Target, a PaaI family thioesterase from an Alphaproteobacteria bacterium: MSTFDLTTPVGFNKLVGFRLVEWEVGKASAELNMTGDHLNGLGIAHGGVLLAGLDYVLGMSGCYRAPPEGRRLCMTITLTSNFISPLKGPLLRANARVTGGGKTIFFAEGEIVDGDNKLIASATGSFRRLKDNPAT

Starting design, a 78-residue minibinder: QKIRILVSRALFAGKTPEQIAAELKKAEDPAKAEKFLTWLLRNAMSEEVKSALRALQESGSPLEVNRLPDGRIEIVEN

The target site comprises strand S2–D5, loop L6–V10, strand L20–E24 and loop Y64–R71. All structures and changes in binding here come from computation, not experiment. Every swap is made in the binder, on the best design so far, called the template.

## Variant 1

Problem: Binder R4 pairs with the target's first strand, and A10 lies against target L20–W23. Are R4->K and A10->S favourable or unfavourable for binding?

Solution: Favourable, by prediction, and both enter the template. K4 keeps arginine's contacts. S10 loses some packing, but its hydroxyl hydrogen-bonds to the backbone of target W23, which may contribute.

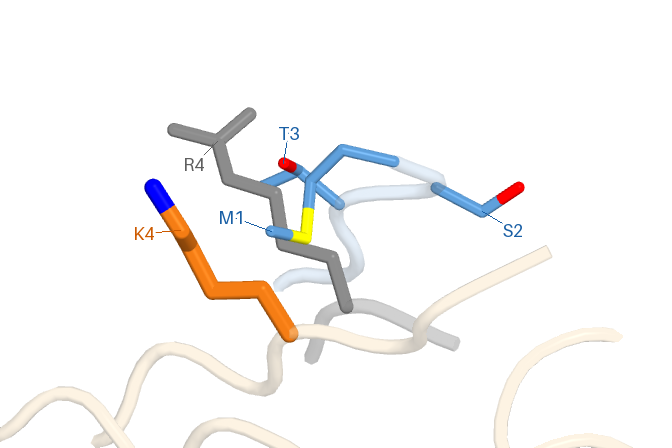
R4->K beside target M1, S2 and T3, with the old side chain gray, the new one orange and target residues blue. The close-ups each come from a single predicted structure, whose polar contacts are dashed; the text goes by what most predictions agree on, which may be fewer bonds.

## Variant 2

Problem: Binder Q1 grazes target M1 and S2, while A52 rests on target F4. Are Q1->S and A52->S likely to hurt the interaction?

Solution: Yes, they are predicted to, so the template stays. S52 still meets target F4, but a hydroxyl may suit that nonpolar ring less well.

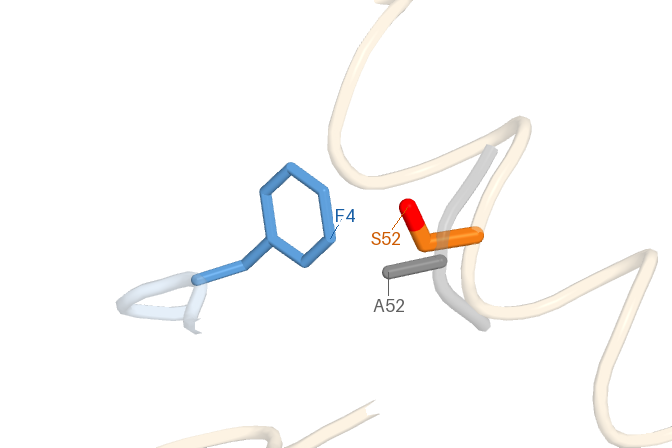
A52->S beside target F4.

## Variant 3

Problem: Binder L11 nestles against target W23 and Y64, and A44's backbone hydrogen-bonds to target R71. Is binding impaired by L11->I and A44->H?

Solution: Yes, predicted binding falls sharply, and both are dropped. No reliable pose emerges. Isoleucine's earlier branching or histidine's bulk could disturb these loop contacts.

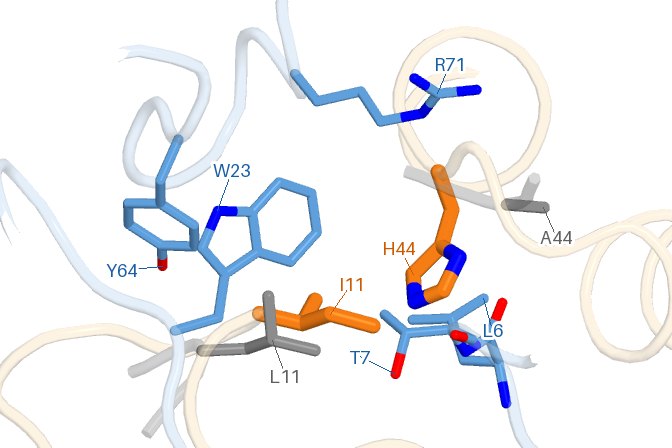
L11->I and A44->H laid onto the earlier pose, near target W23, Y64 and R71.

## Variant 4

Problem: Binder V7 touches target L6, while F12 has no steady partner. Are V7->A and F12->W favourable or unfavourable?

Solution: Unfavourable in the model, so neither is kept. A7 still reaches target L6, and W12 only brushes target Y64. Alanine may cover the leucine less fully.

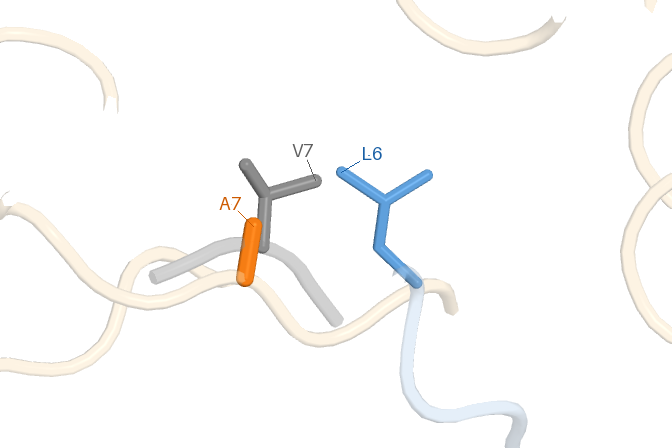
V7->A beside target L6.

## Variant 5

Problem: Binder N43 contacts target W23 and R71, and M45 lies among target T7, T8, W23 and M60. Would N43->Q and M45->L hurt the interaction?

Solution: Yes, predicted binding weakens, and the template stands. Q43 gains a hydrogen bond to target R71's backbone, and L45 trades target T8 for R71. Binder positions 11 and 43 both lose packing against target W23, a possible cause.

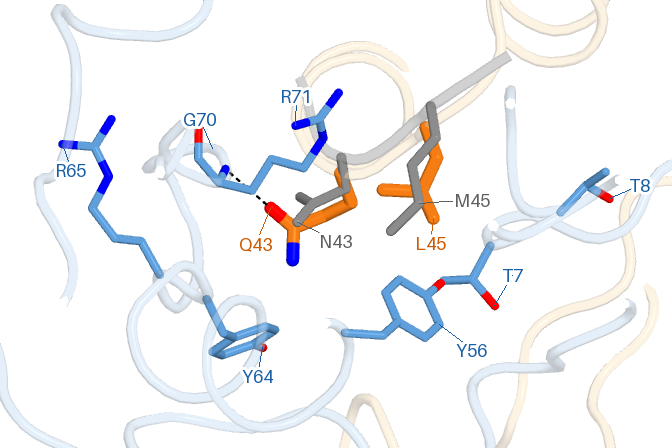
M45->L and N43->Q near target T7, T8 and R71.

## Variant 6

Problem: Binder L41 makes no steady target contact, and L53 skims target L6. Is binding impaired by L41->V and L53->F?

Solution: Yes, severely in the prediction, and both are discarded. The binder cannot be placed with confidence. These helical leucines may support its own fold.

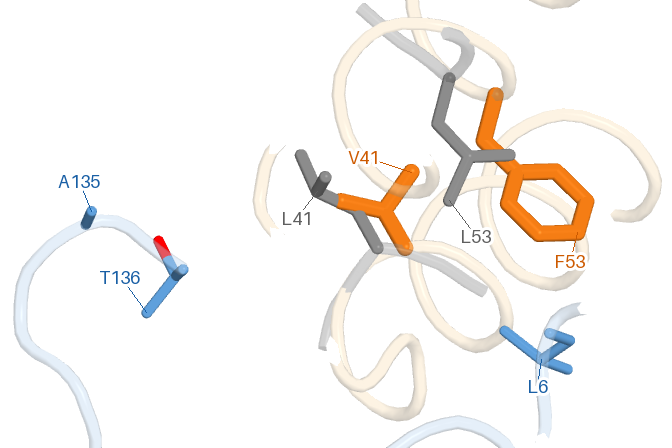
L53->F and L41->V with target L6, A135 and T136.

## Variant 7

Problem: Binder L41 lies off the interface, while E48 leans on target F4. Are L41->H and E48->Y favourable or unfavourable?

Solution: Strongly unfavourable, as computed, so the template stays. There is no dependable pose to interpret, though a second setback involving L41 fits a structural role.

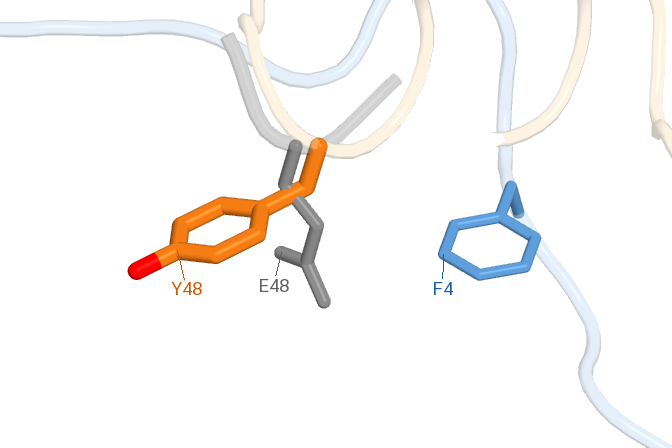
E48->Y beside target F4.

## Variant 8

Problem: Binder L6 touches target T3, N43 meets target W23 and R71, and M45 contacts target T7, T8, W23 and M60. Are L6->R, N43->Q and M45->E likely to hurt?

Solution: No, they are predicted to help, and all three join the template. R6 preserves the strand pairing, and Q43 hydrogen-bonds to the target backbone at E69 and R71. Salt bridges form from E45 to target R71 and from binder R72 to target D5. Charge pairing plausibly helps, and variant 5 shows that N43->Q does not guarantee a gain.

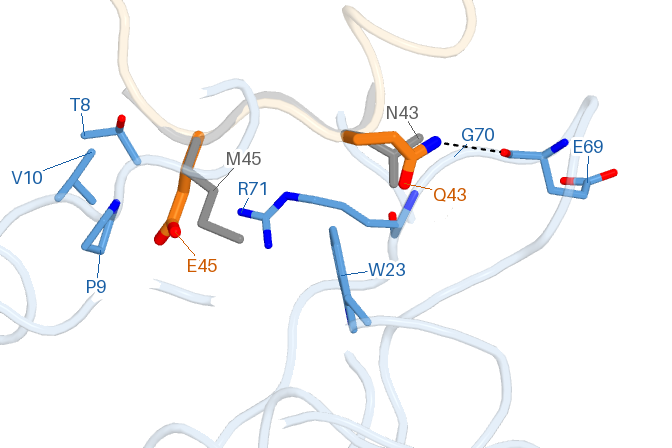
M45->E and N43->Q near target V10, W23, E69 and R71.

## Variant 9

Problem: Binder S8 hydrogen-bonds to target V21's backbone, while R9 lacks a steady partner. Is binding impaired by S8->P and R9->Q?

Solution: Not at all; predicted binding is enhanced, and both are kept. P8 gives up the hydrogen bond and rests against target T7 and V21, while Q9 stays free. Proline may stiffen this loop in a useful shape.

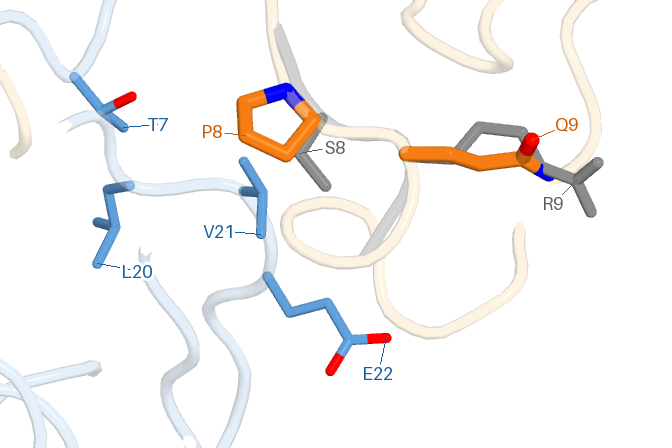
S8->P and R9->Q near target T7 and V21.

## Variant 10

Problem: Binder K4 touches target T3, E45 pairs with target R71, and A52 meets target F4. Are K4->E, E45->R and A52->R favourable or unfavourable?

Solution: Highly unfavourable by prediction, and none is kept. No trustworthy pose results. R45 would replace a salt bridge with repulsion, and R52 may crowd target F4.

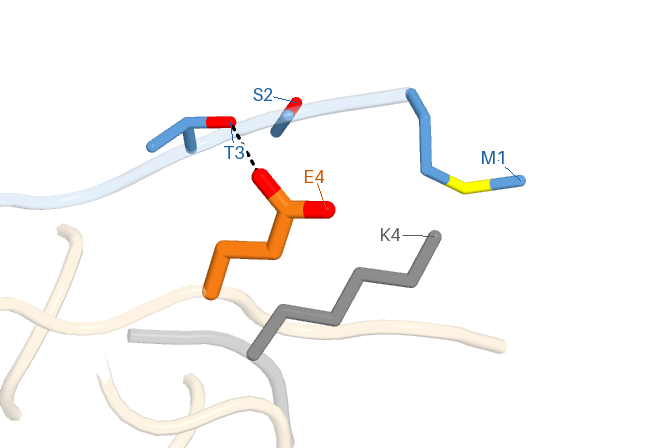
K4->E beside target M1, S2 and T3.

## Variant 11

Problem: Binder I3 touches target F4, while R42 lies over target G70 and hydrogen-bonds to target P68's backbone. Would I3->V and R42->V hurt the interaction?

Solution: Yes, the predicted loss is large, and the template stands. Both valines keep their packing partners, but the bond to target P68 disappears, and binder W39 and Q43 each lose a hydrogen bond. The hold on this target loop probably loosens.

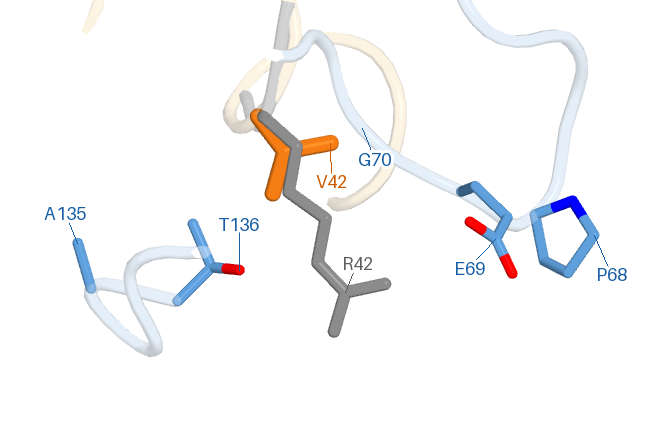
R42->V beside target P68, E69 and G70.

## Variant 12

Problem: Binder K4 makes backbone hydrogen bonds with target S2 and F4 and touches target T3. Is binding impaired by K4->R?

Solution: No, predicted binding is about the same, and the template keeps lysine. R4 retains those contacts and also reaches target M1. Either long, positive side chain seems to serve, suggesting that A10->S mattered more in variant 1.

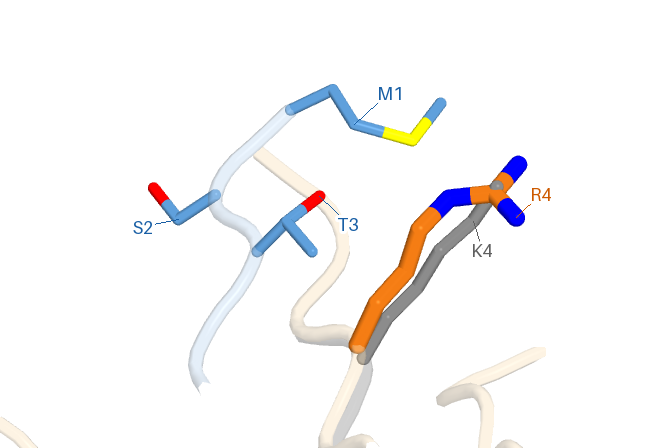
K4->R beside target M1, S2 and T3.

## Variant 13

Problem: Binder K4 contacts target T3, L11 target W23 and Y64, and L40 target L6. Are K4->F, L11->V and L40->Y favourable or unfavourable?

Solution: Very unfavourable in the model, so all are dropped. The pose is uncertain. Valine may fall short of target W23, or tyrosine may overfill the space beside target L6.

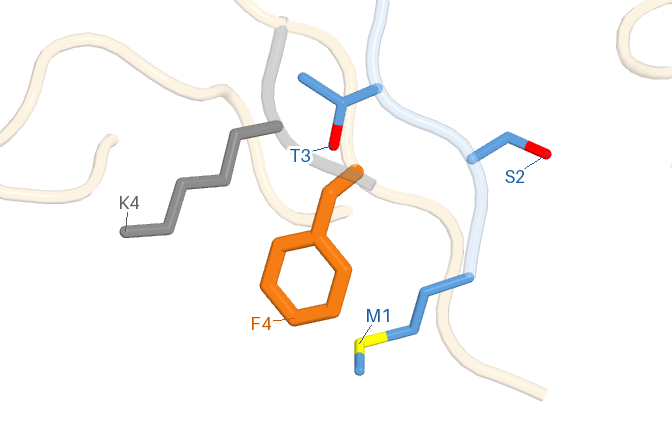
K4->F beside target M1, S2 and T3.

## Variant 14

Problem: Binder W39 lies along target Y64 and A66–P68, hydrogen-bonding to the target backbone at R65 and E69. Binder L53 grazes target L6. Are W39->F and L53->K likely to hurt?

Solution: Yes, predicted binding drops steeply, and neither is kept. No convincing pose remains. Phenylalanine lacks tryptophan's hydrogen-bond donor, and lysine may put charge in a nonpolar spot.

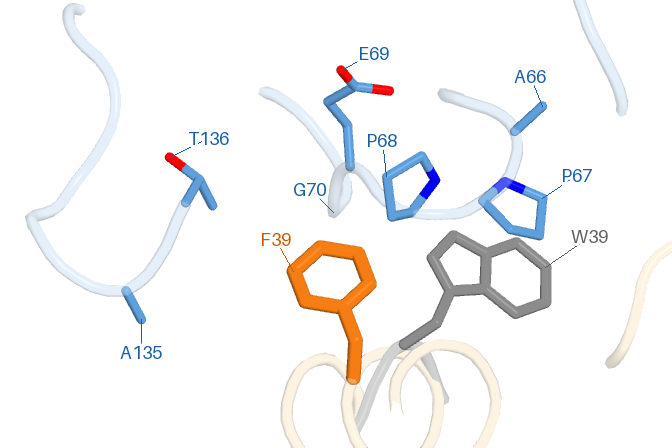
W39->F laid onto the earlier pose, near target A66–G70.

## Variant 15

Problem: Binder R6 touches target T3, and W39 spans the target's Y64–E69 stretch. Is binding impaired by R6->I and W39->V?

Solution: Yes, heavily, as modelled, so the template stays. I6 keeps arginine's contacts, but V39 reaches only target P67 and loses both hydrogen bonds. Removing the indole ring is the likelier cause.

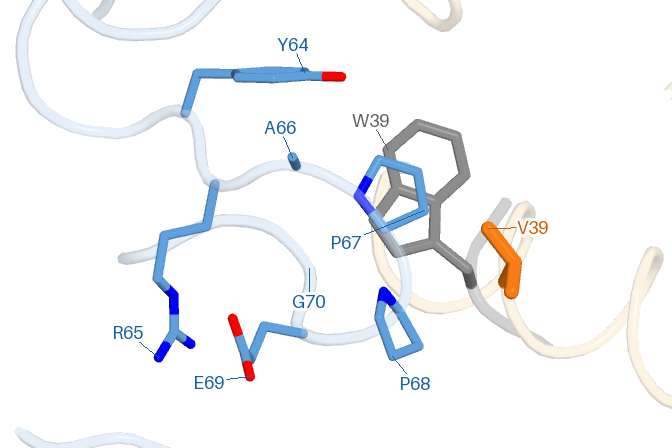
W39->V beside target Y64–G70.

## Variant 16

Problem: Binder R67, in the second strand, has no steady target contact. Is R67->Q favourable or unfavourable?

Solution: Favourable, by prediction, and it enters the template. Q67 also stays off the target. Binder L11 gains contact with target L6 and S10 loses target E22, but these shifts do not clearly explain the result.

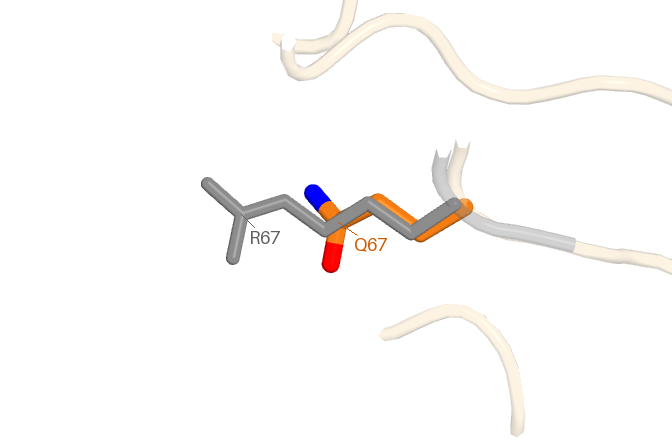
R67->Q, with no target residue close enough to draw.

## Variant 17

Problem: Binder K4 rests on target M1 and T3, while A44 lightly touches target L6 and R71. Would K4->I and A44->Y hurt the interaction?

Solution: Yes, greatly in the prediction, and both are discarded. I4 keeps lysine's contacts. Y44 presses against target L6 while binder L11 and L40 lose it, so the bulky ring may displace useful packing.

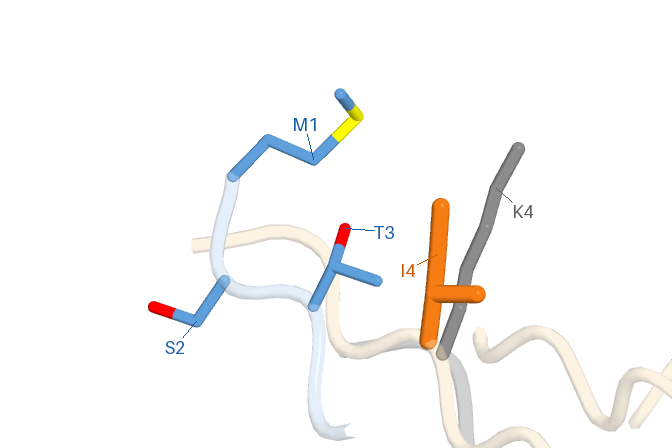
K4->I beside target M1, S2 and T3.

## What the target wants

The best design is variant 16: QKIKIRVPQSLFAGKTPEQIAAELKKAEDPAKAEKFLTWLLRQAESEEVKSALRALQESGSPLEVNQLPDGRIEIVEN

It carries R4->K, L6->R, S8->P, R9->Q, A10->S, N43->Q, M45->E and R67->Q, and is predicted to bind far better than the start.

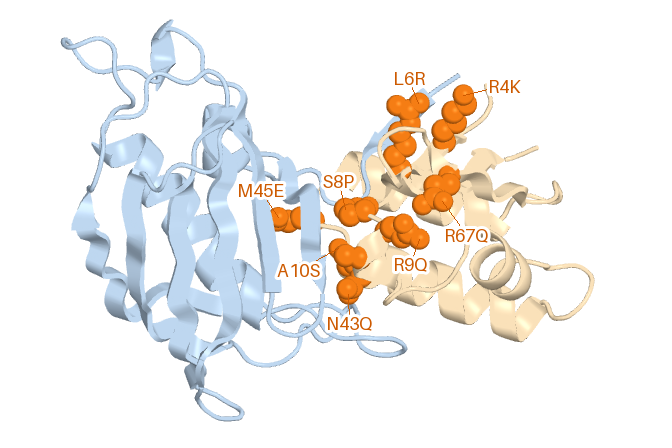
The final complex, with the target pale blue, the binder pale orange and side chains that differ from the start as orange spheres.

The predictions favour a binder whose backbone at positions 2, 4 and 6 pairs with target S2, F4 and L6, with lysine or arginine at position 4. Nonpolar binder residues I3, I5, V7, L40, V49 and A52 cover target F4 and L6. Along target V21–E24, the preferred binder loop has proline at 8, a small hydrogen-bond donor at 10 and leucine at 11.

For the target's Y64–R71 loop, they favour tryptophan at 39, long hydrogen-bond donors at 42 and 43, and an acid at 45 facing target R71. Away from the interface, glutamine is preferred to arginine at 67.

They disfavour shrinking binder W39 or R42, beta-branching at 11, bulk at 44, positive charge at 45, polar residues at 52, and replacing leucines 40, 41 or 53. Each of these warnings rests on combined swaps, so the blame on any one position remains an inference.